# Reshaping a minibinder for a bacterial superoxide dismutase

The target is the Mn/Fe superoxide dismutase of *Porphyromonas gingivalis*, an enzyme that clears superoxide radicals. The binding site spans the end of a helix and nearby loops, where an aromatic side chain sits among polar and charged neighbors.

Target sequence: MTHELISLPYAVDALAPVISKETVEFHHGKHLKTYVDNLNKLIIGTEFENADLNTIVQKSEGGIFNNAGQTLNHNLYFTQFRPGKGGAPKGKLGEAIDKQFGSFEKFKEEFNTAGTTLFGSGWVWLASDANGKLSIEKEPNAGNPVRKGLNPLLGFDVWEHAYYLTYQNRRADHLKDLWSIVDWDIVESRY

Starting minibinder: QELSEQEQLFQRFMRQLERWVQDVMQVKKFDLEEMEEQMELGIEQFAEEVRALGGLPEEEFEQLMRRLRRKSAERLAQLERKQEQ

Folding the sequences together gives this model.
Amino acid sequence: MTHELISLPYAVDALAPVISKETVEFHHGKHLKTYVDNLNKLIIGTEFENADLNTIVQKSEGGIFNNAGQTLNHNLYFTQFRPGKGGAPKGKLGEAIDKQFGSFEKFKEEFNTAGTTLFGSGWVWLASDANGKLSIEKEPNAGNPVRKGLNPLLGFDVWEHAYYLTYQNRRADHLKDLWSIVDWDIVESRY
Amino acid sequence: QELSEQEQLFQRFMRQLERWVQDVMQVKKFDLEEMEEQMELGIEQFAEEVRALGGLPEEEFEQLMRRLRRKSAERLAQLERKQEQ
Repeated sequence: MTHELISLPYAVDALAPVISKETVEFHHGKHLKTYVDNLNKLIIGTEFENADLNTIVQKSEGGIFNNAGQTLNHNLYFTQFRPGKGGAPKGKLGEAIDKQFGSFEKFKEEFNTAGTTLFGSGWVWLASDANGKLSIEKEPNAGNPVRKGLNPLLGFDVWEHAYYLTYQNRRADHLKDLWSIVDWDIVESRY
Repeated sequence: QELSEQEQLFQRFMRQLERWVQDVMQVKKFDLEEMEEQMELGIEQFAEEVRALGGLPEEEFEQLMRRLRRKSAERLAQLERKQEQ
């Protein structure tokens, strides 16, 4: 199976100023492309040569896992945003967030704290289990909740390449601003 | 001045640690046990990176790790004092 670099569902400048054109061009066009190209090279002649991406992330190790995990993470990341969206989840996901976290505002605070306090590089994920129970997952490096048997719903990238051109070392400010471009219809559809 | 590859990794880790401590100090509330777990993951990754370079005798590796853990423990103590305030 040949894994493809996803097409962006918006223009490269559509998420500015939260995610700048330059950041999108490097993050999608260089970093994600490299993960995809490496994944395709590494799986040739292995048990993963014809496996789908989720299977590779769940079962692989080492370089295959690192490139597959980052590919999955970025595919979810780039497809969850739309310009001018934001707001709050209103469907069953919104109800679950209110129930488990007390409010959407408290959920955002917990999520941003998890991303801010993650040591080093990685991802913070909102995920659900098979029963729809929600959790906030700190995933170092290329990690993704699918490896834990969880369903990833919303992920924020805390690798410096995700925010450094606009925010430098101000990870917390980037995480705060990202909420304004989340498309909750897309995130809800993952639930 | 020229730094060994191991010392370059150590200095990078220390910069990451300092940035992280500053970020943790700014949140409203944190769990010290969770912060310790986060730091341990970072230390384990550092150890893996140093081993990947190769060529470091075991005694020197152990000395480097003791130095790293001492610096890290100082930062955990800083976070503990903040939480007690």

All structures and binding outcomes here are computed, and none has been measured.

The binder has 85 residues, so any residue numbered above 100 is the target's. At the start, F13, L17 and W20 on the binder's first helix gather around target F119, while Q38 on its second helix hydrogen-bonds to the F119 backbone. Each trial alters the best design so far, called the baseline, and its changes carry forward only if it ranks better.

## Trial 1: R19→E and V27→L

What happens when R19, which forms a salt bridge with target E160, reverses its charge, and V27, a loop residue resting on T113, T116 and T117, grows?

The design ranks far worse, and no reliable bound structure emerges. Repulsion between E19 and E160 is a plausible cause, but there are no contacts to check it against.

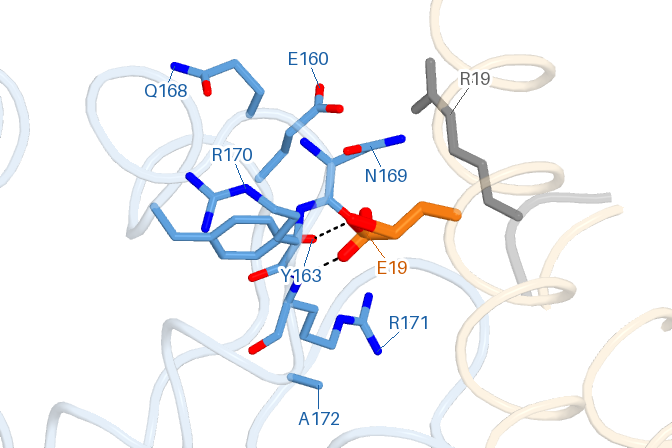
R19→E near target E160, N169 and R171, with the old side chain gray, the new one orange and target residues blue. In every panel, a dashed line is a polar contact in that particular model; some don't hold up in repeat predictions, and the text doesn't count them.

## Trial 2: Q16→K and D23→P

On the first helix, Q16 grazes target F119 and G120, and D23 leans on T116. How do lysine and proline fare there?

The predicted effect is probably negative. K16 settles against F119, but P23 hardly reaches T116, and V27 slips off T116 and T117. Proline lacks the backbone NH that a helix uses for hydrogen bonding, so it may distort this stretch.

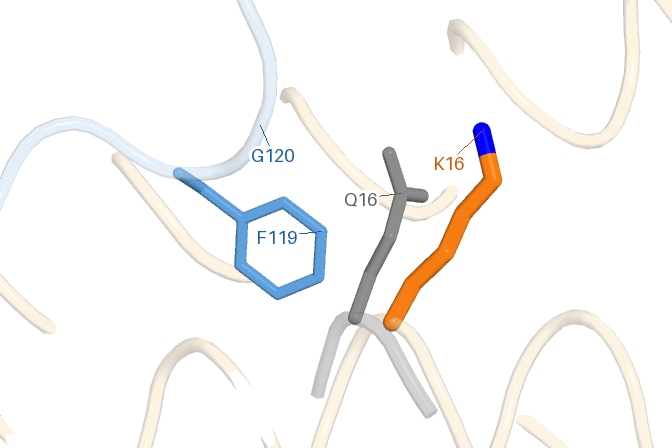
Q16→K beside target F119 and G120.

## Trial 3: E34→D and L41→T

On the second helix, E34 pairs with target K138, while L41 has no lasting contact. What do smaller side chains do?

This design ranks better and becomes the baseline. D34 keeps the salt bridge, T41 meets P140 and Q38 rests against K138, although Q45 loses its hydrogen bond to N141. The helix may fit more snugly, but the credit cannot be split between the changes.

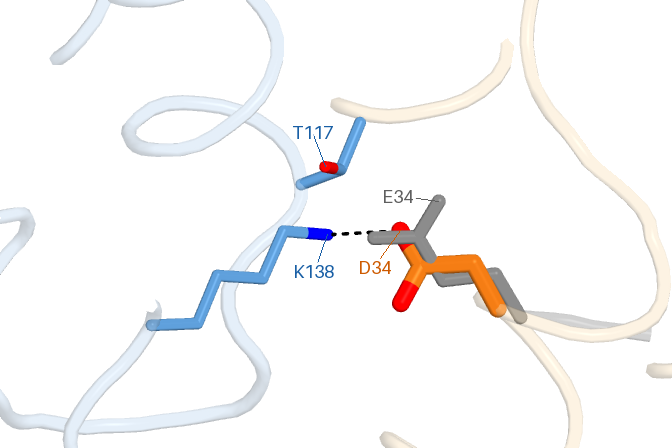
E34→D with target T117 and K138.

## Trial 4: E49→D and R51→E

Neither E49 nor R51, farther along the second helix, touches the target consistently. Does changing them matter?

The predicted effect is positive, and both changes are kept. The new residues also make no steady contact, though Q45 regains its hydrogen bond to N141. Any benefit seems indirect, and the contacts do not show how it arises.

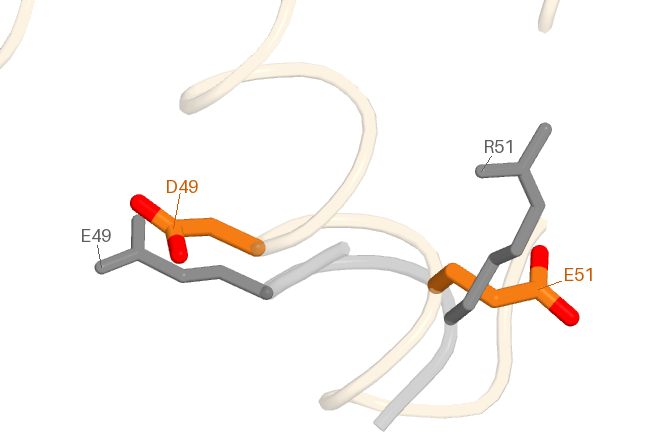
E49→D and R51→E, with no target residue near enough to draw.

## Trial 5: Q16→E, M39→L and E84→Q

Q16 now lies against target F119, whereas M39 on the second helix and E84 on the third have no stable partner. What comes of replacing all three?

The result ranks better, giving a new baseline. E16 contacts F119 and G120, hydrogen-bonds to the G120 backbone and forms a salt bridge with R171, which may outweigh its closeness to the negative E160. L39 joins the cluster around F119. Meanwhile R19 leaves E160 for the backbone of T116 and L118, close to the positive R171.

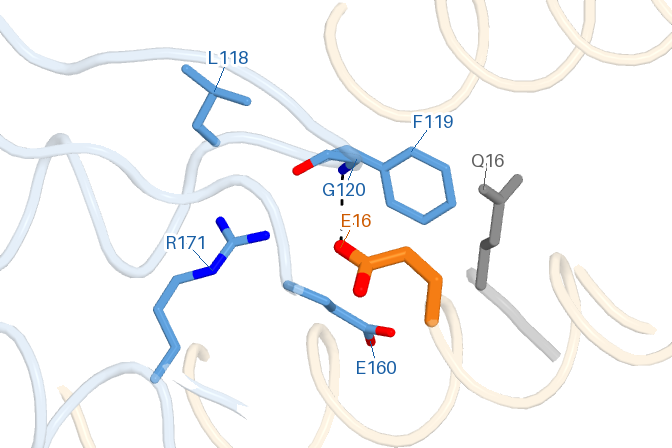
Q16→E among target F119, G120, E160 and R171.

## Trial 6: E16→Q and E37→R

What if E16, bonded to target G120 and R171, returns to glutamine, while E37, off the interface on the second helix, becomes arginine?

The pair ranks worse. Q16 only brushes F119 and G120, R19 trades its backbone bonds for E160, and R37 finds no partner. Glutamine is about the size of glutamate, which suggests that the charge matters at position 16.

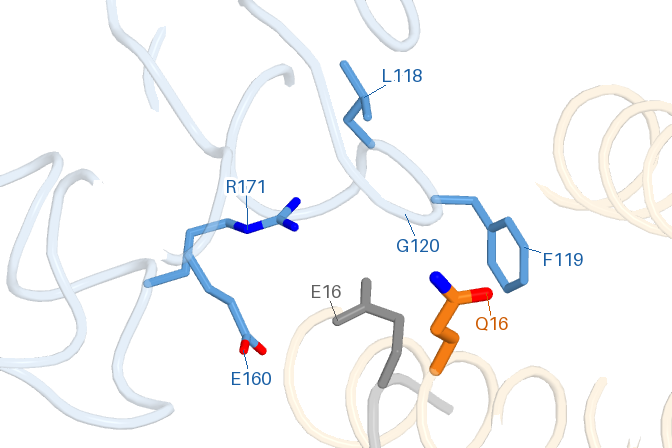
E16→Q near target F119, G120 and R171.

## Trial 7: E16→R, D23→P and K28→P

E16 pairs with target R171, D23 touches T116, and K28 in the binder's loop forms a salt bridge with E109. How does the design respond to a charge reversal and two prolines?

The predicted effect is strongly negative, with no dependable placement on the target. An arginine facing R171 and a proline within the helix could both contribute.

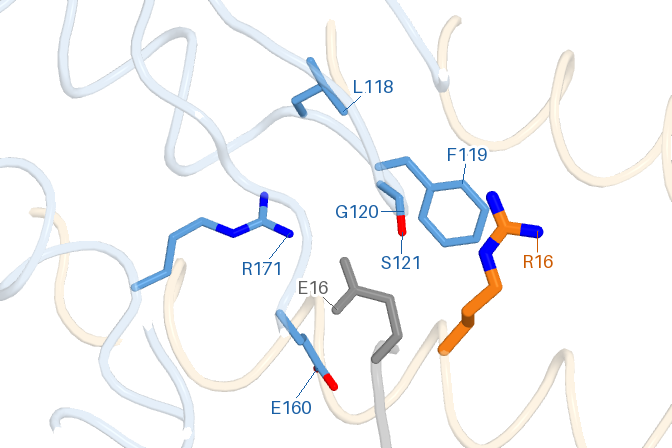
E16→R with target G120, E160 and R171.

## Trial 8: R19→Q, M35→Q and G42→H

R19 bonds to the target backbone at T116 and L118. On the second helix, M35 rests on T117 and G42 skims F119. What do two glutamines and a histidine bring?

The design ranks worse, despite new hydrogen bonds from Q19 to N169, Q35 to T117 and K138, and H42 to the F119 backbone. These may not repay the loss of the backbone bonds made by R19, along with the one from E16 to G120.

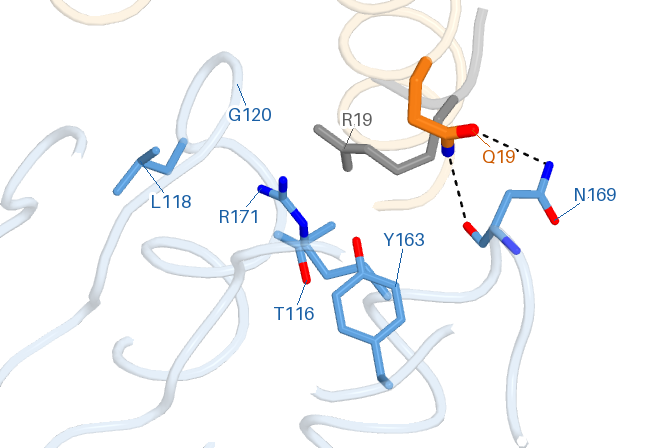
R19→Q among target T116, L118, N169 and R171.

## Trial 9: L17→F, D23→A and Q26→R

Along the first helix, L17 contacts target F119, D23 contacts T116, and Q26 has no regular partner. How does a more positive helix with an extra ring compare?

It ranks far worse. F17 still meets F119, but A23 scarcely reaches the target, R26 stays free, and E16 loses its salt bridge. The shift in charge may suit the area around R171 poorly, or the ring may displace the helix.

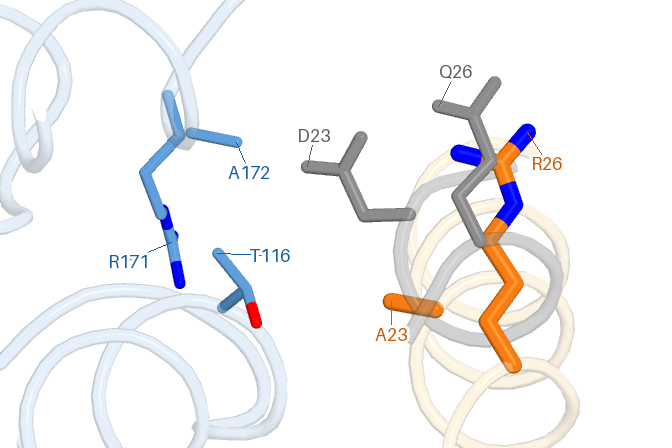
D23→A and Q26→R with target T116, R171 and A172.

## Trial 10: F13→G, M35→Y and Q38→M

F13 sits against target F119, M35 against T117, and Q38 bonds to the F119 backbone. What follows when all three change?

The predicted effect is large and negative. Y35 keeps the T117 contact, but G13 has no side chain to offer F119, and M38 loses the hydrogen bond. The binder's loop also lets go of T113 and E109. Losing both kinds of hold on F119 is a likely cause, and glycine may loosen the helix too.

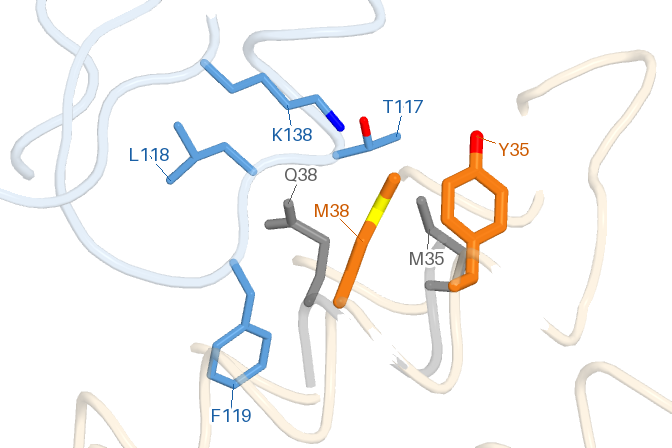
Q38→M and M35→Y beside target T117, F119 and K138.

## Trial 11: D23→P and K28→P

With E16 left in place, what do prolines do at D23, which touches target T116, and K28, which pairs with E109?

This version ranks worse than the baseline. P23 grazes T116 and P28 makes no steady contact. Farther away, F13 leaves F119 and E16 leaves G120, as might happen if the first helix bends or shifts.

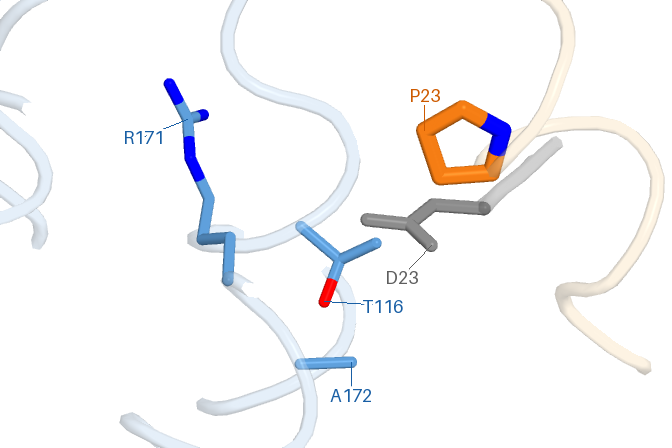
D23→P near target T116, R171 and A172.

## Trial 12: E16→R, L39→M and E51→L

E16 engages target G120 and R171, L39 touches F119, and E51 lies off the interface. Where do arginine, methionine and leucine leave the design?

It ranks far worse. R16 only brushes F119, neither M39 nor L51 holds a contact, and R19 again abandons the target backbone for E160. A positive charge beside R171 is the likeliest culprit, though it is not tested alone.

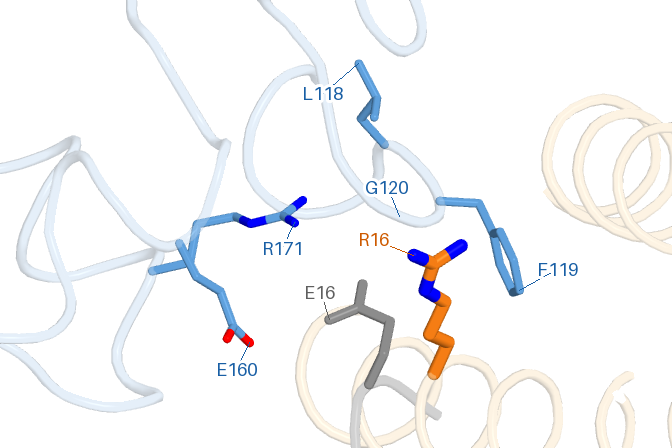
E16→R among target F119, G120, E160 and R171.

## Trial 13: E16→Q and V27→L

What is the effect of neutralizing E16, the partner of target R171, while enlarging V27, which rests on T113?

The predicted effect is sharply negative. Q16 touches F119 without the bonds to G120 and R171, L27 moves to T116, and R19 returns to E160. The resemblance to trial 6 points to position 16, although leucine may add to the cost here.

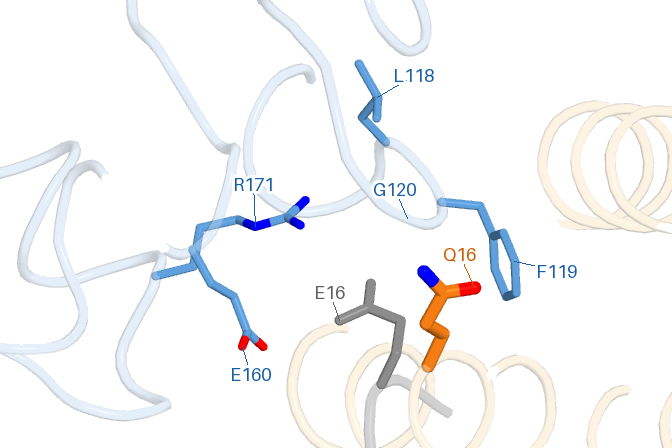
E16→Q beside target F119, G120 and R171.

## Trial 14: D23→Q, V27→H and Q38→W

D23 and V27 lie against target T116 and T113, and Q38 bonds to the F119 backbone. How do larger side chains fare at each?

Together they rank far worse. Q23 and H27 keep those contacts, and W38 spreads over L118, K138 and P140 without the hydrogen bond. The salt bridges from D34 to K138 and K28 to E109 disappear. Tryptophan's bulk may crowd a spot better served by a slim polar group.

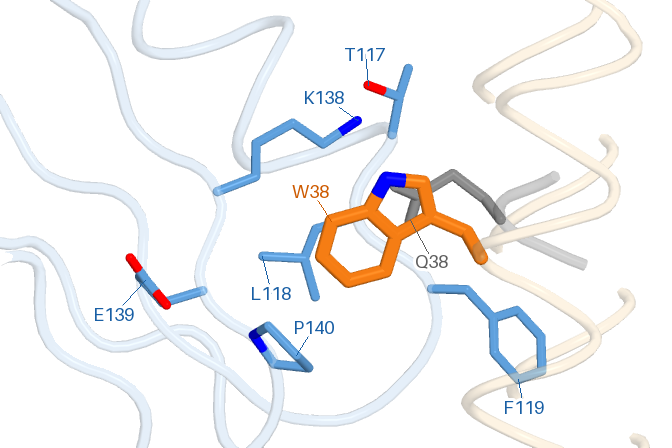
Q38→W with target L118, F119, K138 and P140.

## Trial 15: K28→P, D34→E and L39→M

K28 and D34 form salt bridges with target E109 and K138, and L39 contacts F119. What do a loop proline and two conservative swaps do?

The design ranks about the same, so the baseline stays. E34 still pairs with K138 and M39 touches F119, while P28 hardly reaches E109. The salt bridge at position 28 therefore looks dispensable, which casts suspicion on P23 in trial 11.

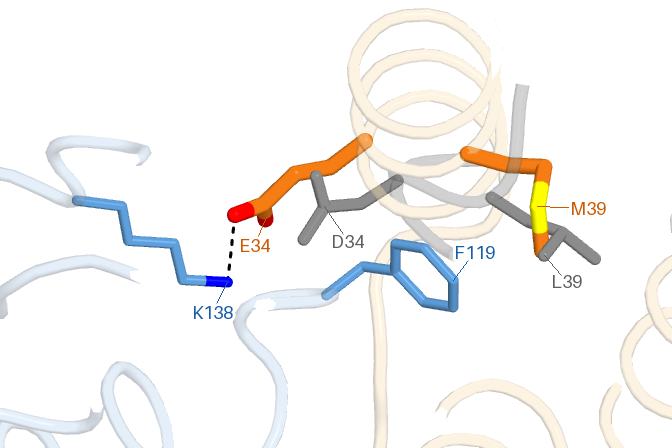
D34→E and L39→M with target F119 and K138.

## Trial 16: W20→F, D23→E and V27→L

W20 lies against target T117 and F119 and bonds to the T117 backbone, D23 touches T116, and V27 touches T113. What about a smaller ring, a longer acid and a leucine?

The predicted effect is positive, and all three enter the baseline. F20 keeps the packing without the hydrogen bond, while L27 only skims T113 and T117. E23 reaches R171 and A172 and hydrogen-bonds to their backbone. Glutamate's extra reach plausibly drives the gain, though no trial isolates it.

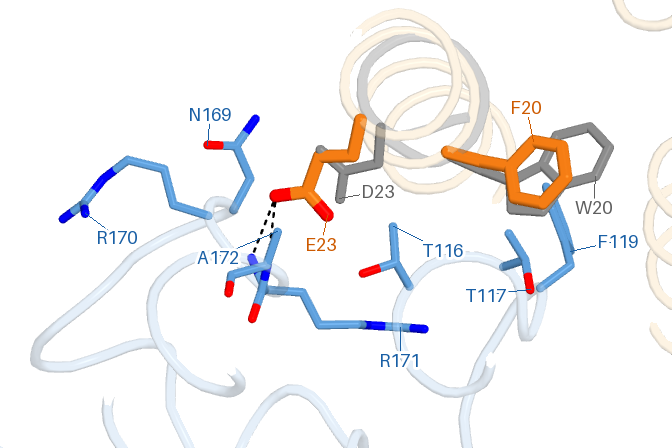
D23→E and W20→F among target T117, F119, R171 and A172.

## Trial 17: E16→Q and K28→P

In this baseline, E16 still bonds to target G120 and R171, while K28 merely grazes E109. How do glutamine and proline compare now?

They rank worse. Q16 stays against F119 and G120 but loses the hydrogen bond and salt bridge, and P28 has no contact. New links from R15 to E160 and Q22 to N169 apparently fall short of replacing what E16 supplies.

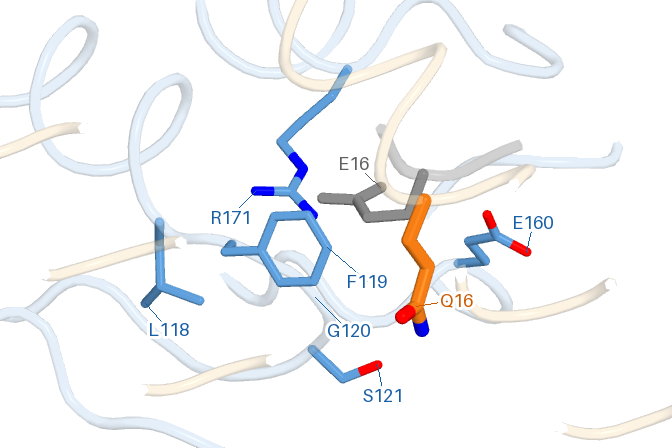
E16→Q near target F119, G120, E160 and R171.

## Trial 18: E16→S, R19→E and Q38→F

All three residues hydrogen-bond to the target backbone: E16 at G120, R19 at T116 and L118, and Q38 at F119. What happens when they change together?

The design ranks far worse and yields no trustworthy complex. Stripping out so much polar anchoring is a reasonable explanation, but the individual costs are unknown.

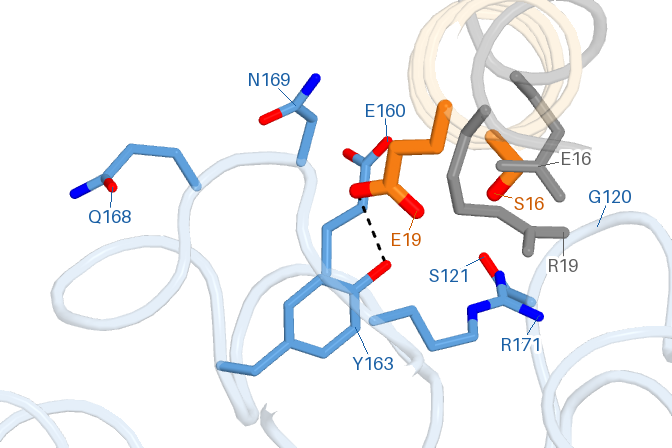
R19→E and E16→S with target G120, E160, N169 and R171.

## Trial 19: Q6→A and E23→P

Q6, early in the first helix, has no steady contact, and E23 bonds to target R171 and A172. What do alanine and proline make of these positions?

The predicted effect is strongly negative. A6 stays off the interface, and P23 touches T116 in place of making the backbone bonds. L17 also leaves F119, and Q45 leaves N141. Proline probably both removes an anchor and disturbs the helix.

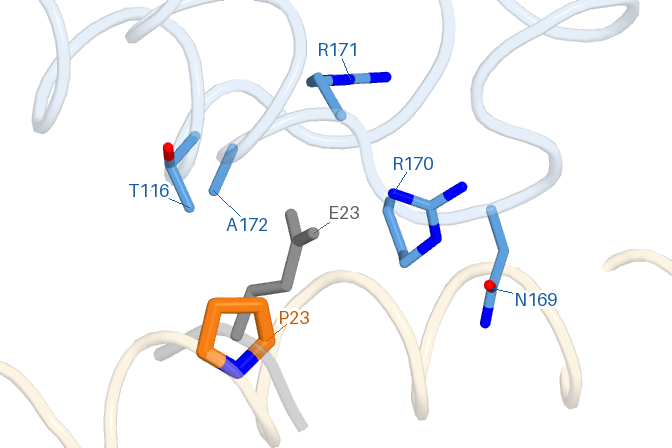
E23→P beside target T116, R171 and A172.

## The final design

The best design comes from trial 16. It ranks far better than the start, and its interface is predicted with confidence. It carries Q16→E, W20→F, D23→E, V27→L, E34→D, M39→L, L41→T, E49→D, R51→E and E84→Q.

Final sequence: QELSEQEQLFQRFMRELERFVQEVMQLKKFDLEDMEEQLETGIEQFAEDVEALGGLPEEEFEQLMRRLRRKSAERLAQLERKQQQ

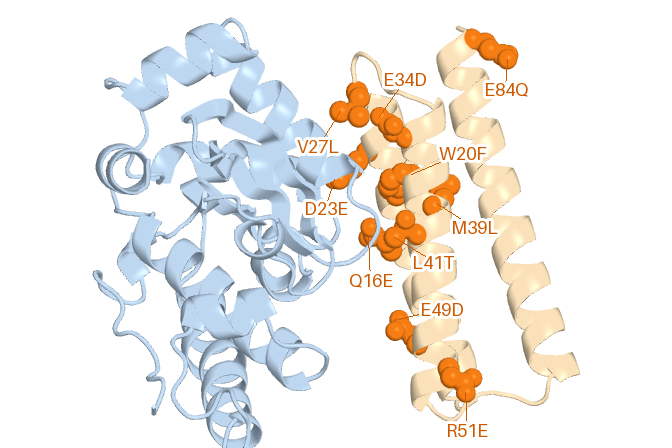
The whole final complex, with the target pale blue, the binder pale orange and side chains that differ from the start as orange spheres.

## What this target wants from a binder

The predictions favor a hydrophobic cradle for target F119, built from binder F13, L17, F20 and L39, with F20 and M35 covering T117. Position 20 can do without tryptophan's hydrogen bond, at least alongside E23 and L27.

Around that cradle, they favor polar side chains long enough to reach the target's backbone. Glutamate at 16 has the most support, bonding to G120 and pairing with R171. Arginine at 19 serves T116 and L118, glutamate at 23 serves R171 and A172, and glutamine at 38 serves F119. Q45 adds a hydrogen bond to N141, while the loop's salt bridge to E109 appears optional.

The predictions disfavor a neutral or positive residue at 16, an acid at 19, proline at 23, glycine at 13 and hydrophobic replacements at 38. Because every trial combines changes, these preferences are inferences, firmest where several trials agree.